Scientist: The target is a ParE-like toxin domain from a gammaproteobacterial type II toxin-antitoxin system. The site is a patch of strands flanked by a charged loop and a helix near the C-terminus.

Target sequence: MSGELSEAGIEVYESPVFKKALDMLCDEDVAIIEDEIDIIIANPEIGQQKRGDLSYLRVHKFSLNGQQVLLGYNWQEEKLTLHLLMKISTITPKSVARLI

Starting binder, 75 residues in three helices: GELISKDEADKRALKLAKKIAKRIKGSKETVIVLHIAMVANLEYPNEGKDLIDVDEIEEMGKPFLKAILKERAAQ

Predicted structure:
Amino acid sequence: MSGELSEAGIEVYESPVFKKALDMLCDEDVAIIEDEIDIIIANPEIGQQKRGDLSYLRVHKFSLNGQQVLLGYNWQEEKLTLHLLMKISTITPKSVARLI
Amino acid sequence: GELISKDEADKRALKLAKKIAKRIKGSKETVIVLHIAMVANLEYPNEGKDLIDVDEIEEMGKPFLKAILKERAAQ
Repeated sequence: MSGELSEAGIEVYESPVFKKALDMLCDEDVAIIEDEIDIIIANPEIGQQKRGDLSYLRVHKFSLNGQQVLLGYNWQEEKLTLHLLMKISTITPKSVARLI
Repeated sequence: GELISKDEADKRALKLAKKIAKRIKGSKETVIVLHIAMVANLEYPNEGKDLIDVDEIEEMGKPFLKAILKERAAQ
């Protein structure tokens, strides 16, 4: 998994789980996800920080075609790591099992 | 059952997510996905409540483990 430089010089990495979730989306939805990634790059502290052992993780919540989506990421030393992408309306045992 | 705060429930859900992930030899992302999913499934039924029944945490985790094992058996 290689990093990609953003326009602002921030390295961007994607986990295998994030890539898998992205591969399930159509091109139009991917474009919206990419716009939200740009929003995170412009303001990396926008996501709500998780607690304890997961405090390295922030979660950005946004709307995609009327559904709330969670984008989990880590921001550290100008490096953005995209960890997960999940639709809240489909957070079920079955959908989670297919993703992981 | 015992009633605990939402913050304590979050911590216990994380411990359960780690236990499930370890059993299925999951990645770091497996823990993250399971934790977020379980917390979301605890919060919606308990919206507007200050306390959560501890038994809900264990009962909520079982369907996730079952689904994961079933999905892997089908591959």

Colleague: All structures and binding outcomes here are computed, not measured. Each step mutates the parent, the best binder so far.

Scientist: Step one is L14K and A67M. L14 rests on target L54, and A67 on target P93. Does the binder become less sticky?

Colleague: Yes, it is predicted to. K14 turns to target D53, whose salt bridge with binder K18 disappears, while M67 adds target K94. Losing leucine's hydrophobic contact may be the cost.

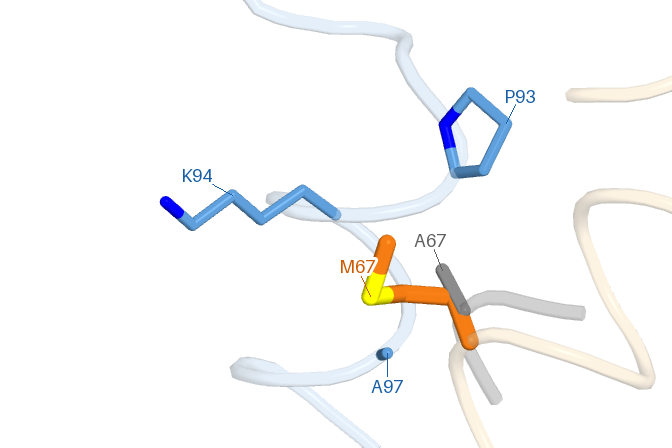
A67M near target P93, K94 and A97, with the old side chain gray, the new orange and target residues blue. Dashes in these pictures mark polar contacts in a single prediction; some don't hold up in repeat predictions, and the text doesn't count them.

Scientist: Next, A37K, P63M and E71S. A37 grazes target I91 and V96, P63 meets target P93, and E71 meets target A97 and R98. Does complementarity improve?

Colleague: No, predicted binding is far worse, with no reliable placement of the binder. Lysine may be too large and charged for alanine's hydrophobic surroundings.

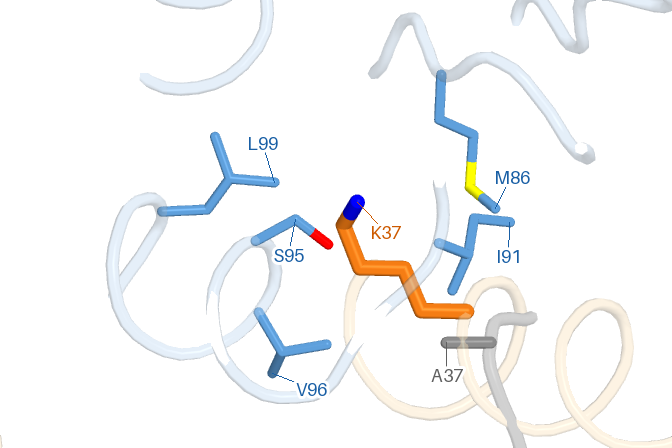
A37K near target I91, V96 and L99.

Scientist: Now L14M, V33F and E71Y. L14 touches target L54, V33 lies among target L84, M86, V96, L99 and I100, and E71 touches target A97 and R98. What happens to affinity?

Colleague: Predicted affinity falls. All three keep their partners and F33 adds target V17, so the contacts don't explain the loss.

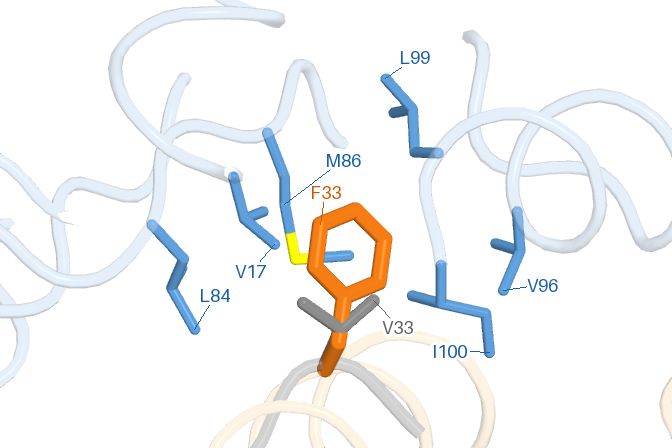
V33F among target V17, L84, M86 and I100.

Scientist: What about G1E, K18R and E71Y? G1 has no lasting contact, K18 pairs with target D53, and E71 lies against target A97 and R98. Less sticky?

Colleague: No, stickier in the prediction, so this becomes the parent. E1 stays free, R18 keeps the salt bridge, and Y71 keeps both neighbors. Tyrosine may cover them better, though it isn't tested alone. Its presence here points to L14M or V33F for the previous loss.

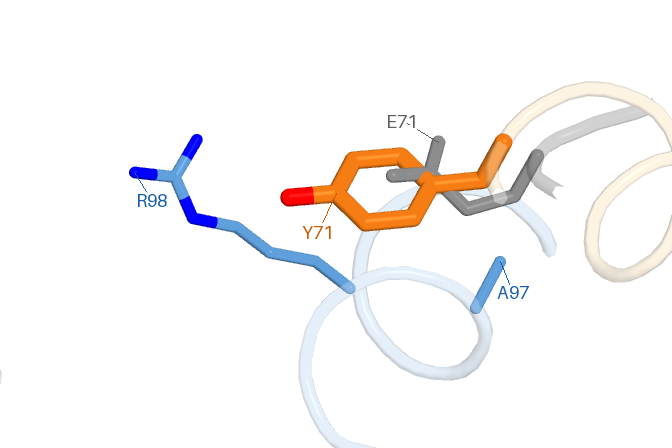
E71Y beside target A97 and R98.

Scientist: Then K28E and A37G. K28 leans on target Y56, and A37 brushes target I91 and V96. Is the fit better?

Colleague: No, modelled binding is much worse. E28 nearly leaves Y56, and binder E29 loses target S15 and H83. Glycine may also destabilize the second helix.

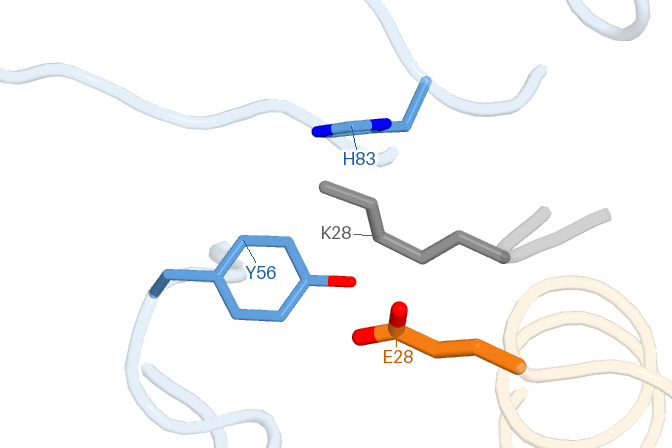
K28E near target Y56 and H83.

Scientist: Next come D10E and A40Q. D10 has no stable partner, and A40 just reaches target I91. What do they do to affinity?

Colleague: They raise predicted affinity, and both carry forward. E10 forms a salt bridge with target R51, and Q40 packs against target I88 and I91. The extra reach plausibly outweighs binder N41's lost hydrogen bond to the I91 backbone.

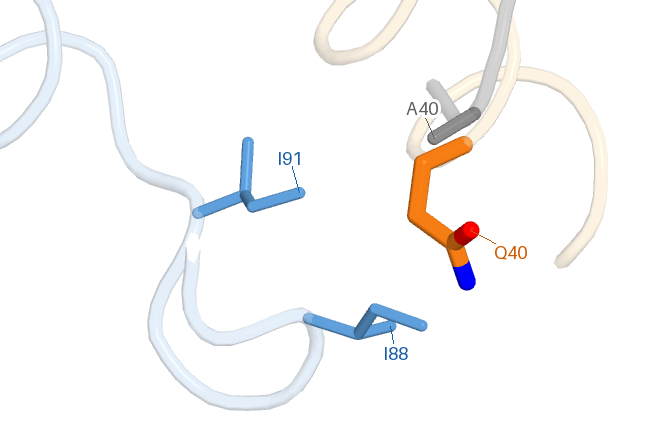
A40Q beside target I88 and I91.

Scientist: Now H35F, V39T and Y44N. H35 skims target K50 and L54, while the others touch nothing consistently. Does stickiness drop?

Colleague: No, it is predicted to stay about equal, so the parent stands. F35 settles on target L54, but binder Q40 loses target I91, perhaps an even trade. T39 and N44 find no partners.

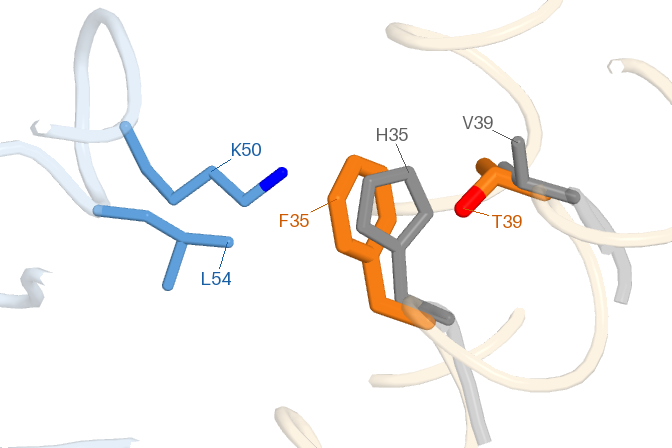
H35F and V39T with target K50 and L54.

Scientist: Take I36L, F64H and A67D. I36 contacts target L84 and M86, F64 covers target P93 and V96, and A67 adjoins P93. Does complementarity improve?

Colleague: No, computed binding worsens sharply, and no dependable complex emerges. Polar histidine and aspartate probably suit that hydrophobic helix face poorly, though leucine's different branching could matter too.

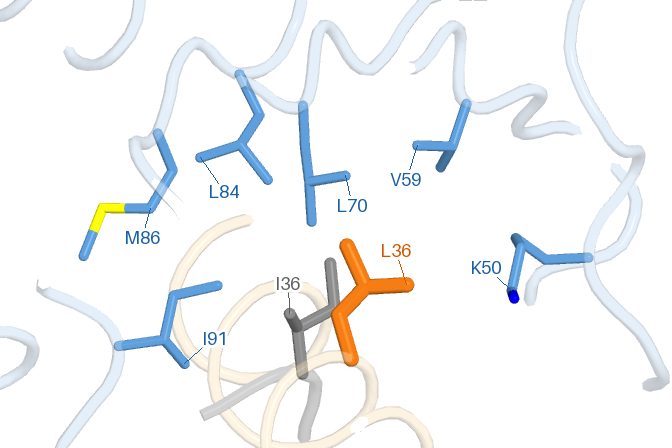
I36L among target V59, L70, L84 and M86.

Scientist: And I36Y, Q40Y and P63V? I36 sits on target L84 and M86, Q40 on target I88 and I91, and P63 on target P93. Where does affinity go?

Colleague: Far down, in the prediction. Y36 spreads across target K50, L57, V59, L70 and L84, Y40 loses I88, and V63 keeps P93. Two large rings may crowd the strands.

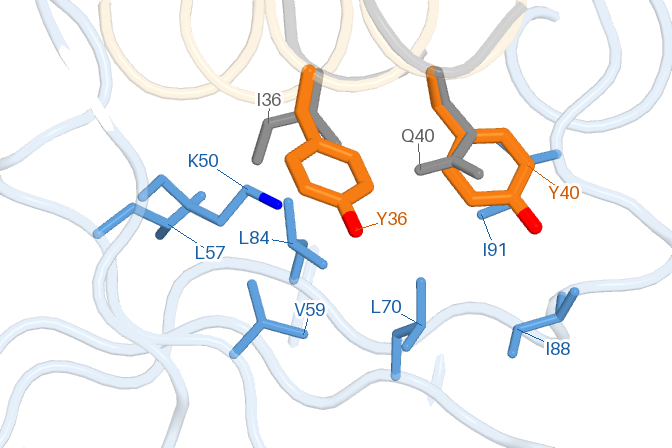
I36Y and Q40Y near target L57, L70, I88 and I91.

Scientist: Next, H35F, Q40D and P63D. H35 brushes target K50 and L54, Q40 meets target I88 and I91, and P63 meets target P93. Is the binder less sticky?

Colleague: Yes, much less, as modelled. D40 gains a salt bridge to target K50, but F35 has no partner, D63 only grazes P93, and binder I32 loses target Y56 and L84. The bridge seemingly cannot replace the lost packing.

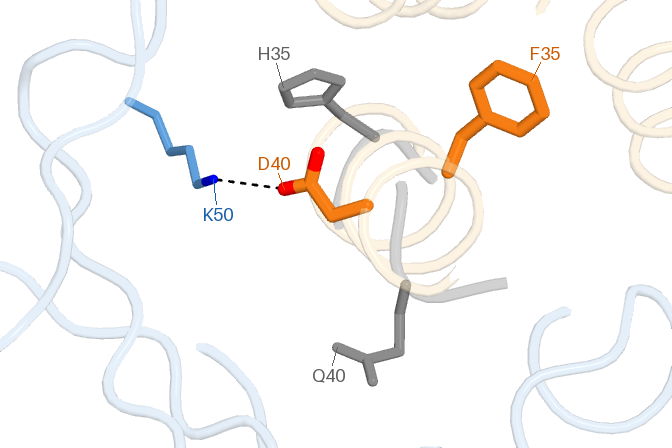
Q40D and H35F with target K50.

Scientist: Now R12L, V39T and P63D. R12 and V39 lack steady partners, and P63 touches target P93. Does the interface fit better?

Colleague: Yes, predicted binding improves, giving a new parent. L12 stays free and D63 skims P93. T39 hydrogen-bonds to target K50, and binder E10 to the backbone of target R51, possibly securing that loop. Yet T39 made no such bond earlier, so context matters. P63D's presence here also makes Q40D the likelier culprit in the previous step.

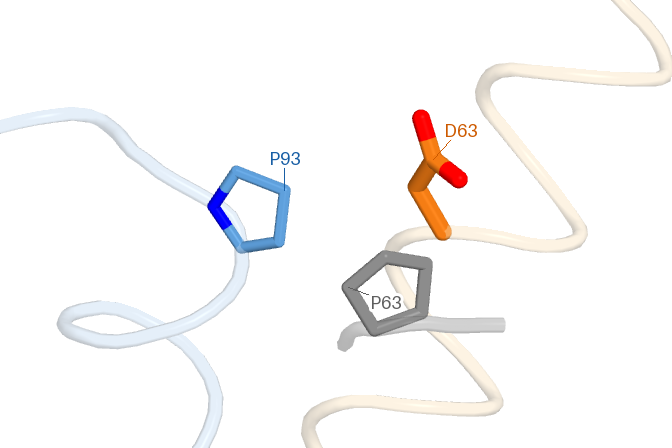
P63D beside target P93.

Scientist: Then R18P, F64E and Y71F. R18 pairs with target D53, F64 covers target T92, P93 and V96, and Y71 lies on target A97 and R98. What is the effect on affinity?

Colleague: A steep predicted drop, with no trustworthy binding arrangement. Proline likely disrupts the first helix and cannot form the salt bridge, while glutamate puts charge on a hydrophobic surface.

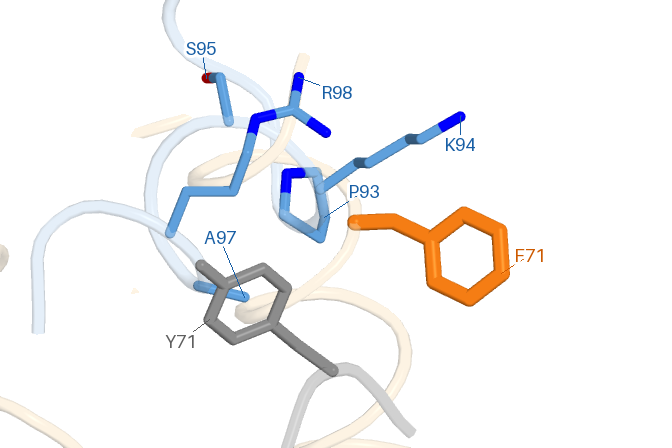
Y71F near target A97 and R98.

Scientist: How about D7L, L14I and L34R? D7 pairs with target R51, L14 touches target L54, and L34 touches target I100. Less sticky?

Colleague: Yes, predicted to be far less, and the binder's position becomes uncertain. Removing an acid from R51 and placing a charge by I100 could both hurt.

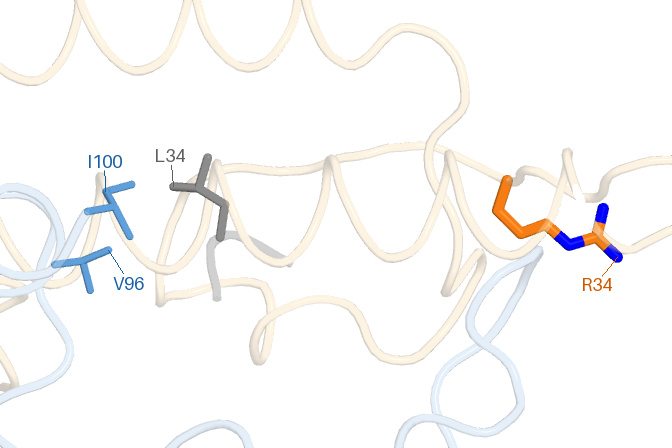
L34R near target V96 and I100.

Scientist: Consider V33F, A37F and F64V. V33 contacts target I100, A37 grazes target I91 and V96, and F64 covers target T92, P93 and V96. Does complementarity improve?

Colleague: No, modelled binding is far worse. F33 reaches widely, from target V17 to I100, F37 meets target I91, T92, P93 and V96, and V64 loses T92. The binder shifts and its E10 loses the backbone bond to target R51, suggesting the rings wedge it out of place.

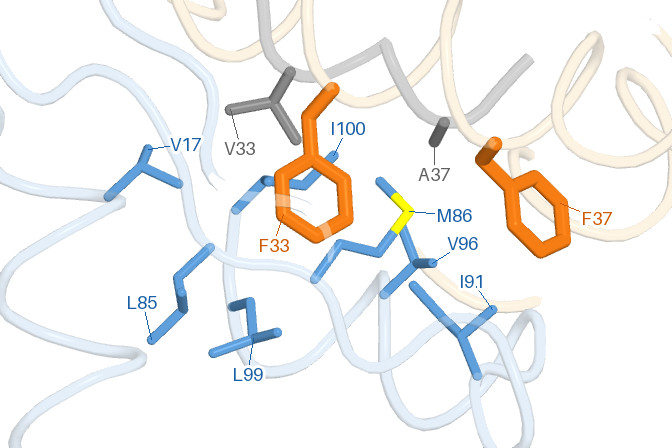
V33F and A37F among target M86, I91, V96 and I100.

Scientist: Now R18N, E29W and E43Y. R18 and E43 form salt bridges with target D53 and K61, and E29 hydrogen-bonds to target H83. What happens to affinity?

Colleague: Predicted affinity falls greatly. N18 and Y43 lose their partners, while W29 lies against target S15, P16, V17 and H83. That packing apparently cannot repay the missing polar bonds.

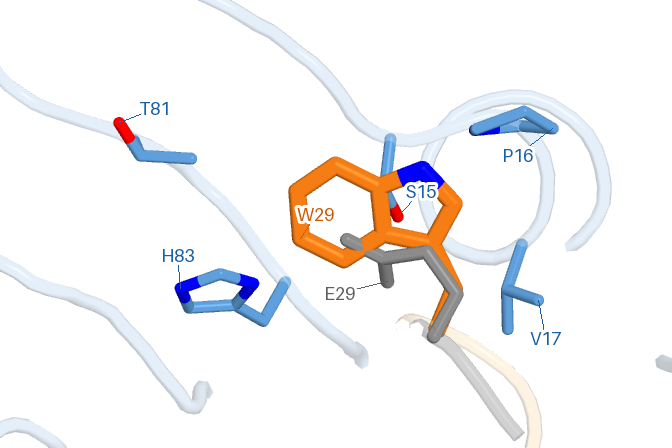
E29W near target S15, P16, V17 and H83.

Scientist: Take R18K, E43K and F64V. R18 pairs with target D53, E43 with target K61, and F64 covers target T92, P93 and V96. Does the binder lose stickiness?

Colleague: Yes, a great deal in the prediction. K18 keeps its bridge, but K43 loses K61, probably through like-charge repulsion, and the smaller V64 gives up T92.

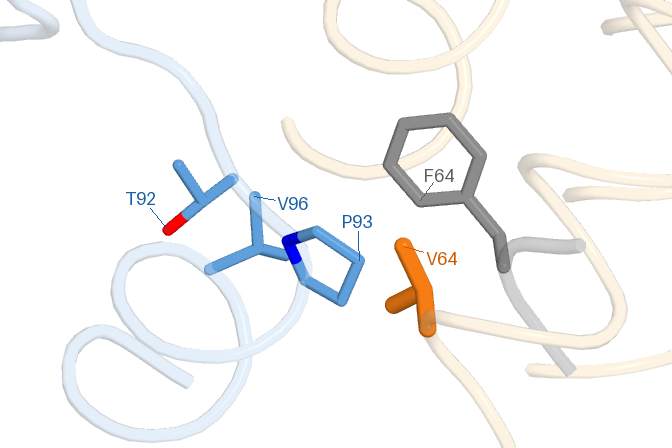
F64V beside target T92, P93 and V96.

Scientist: Which design is best overall?

Colleague: The one from step eleven, predicted to bind far better than the start. It carries G1E, D10E, R12L, K18R, V39T, A40Q, P63D and E71Y.

Final sequence: EELISKDEAEKLALKLARKIAKRIKGSKETVIVLHIAMTQNLEYPNEGKDLIDVDEIEEMGKDFLKAILKYRAAQ

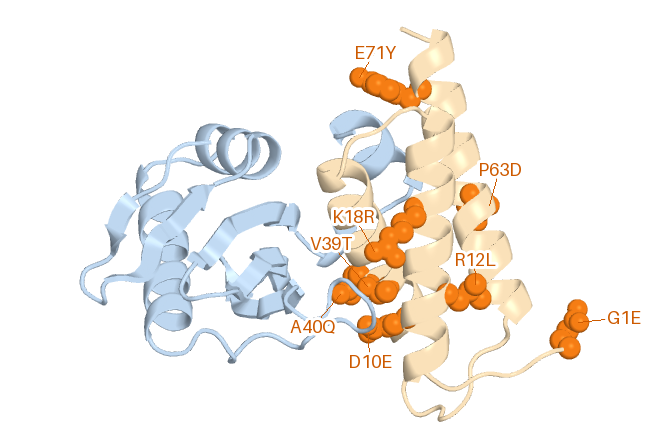
The final complex, with the target pale blue, the binder pale orange and changed side chains as orange spheres.

Scientist: So what does this target want?

Colleague: The predictions favor a hydrophobic center edged with matched charges, though mutations came in groups, so each position's role is inferred. Binder I32 and I36 lie on the target's strands, while binder V33 and L34 meet target I100. Medium aliphatic side chains suit those positions, with alanine at 37. Aromatic F64 and Y71 cover the target's helix, and L14 covers target L54.

Around that center, the predictions favor binder acids at 7 and 10 for target R51 and K50, a base at 18 for target D53, and glutamate at 43 for target K61. Binder E29 and T39 supply hydrogen bonds, and Q40 both bonds to target K61 and packs against target L70 and I88.

They disfavor bulky rings at binder 33, 36, 37 and 40, a smaller or polar replacement for F64, glycine or proline introduced into helices, and broken salt bridges, even where a variant gains contacts elsewhere.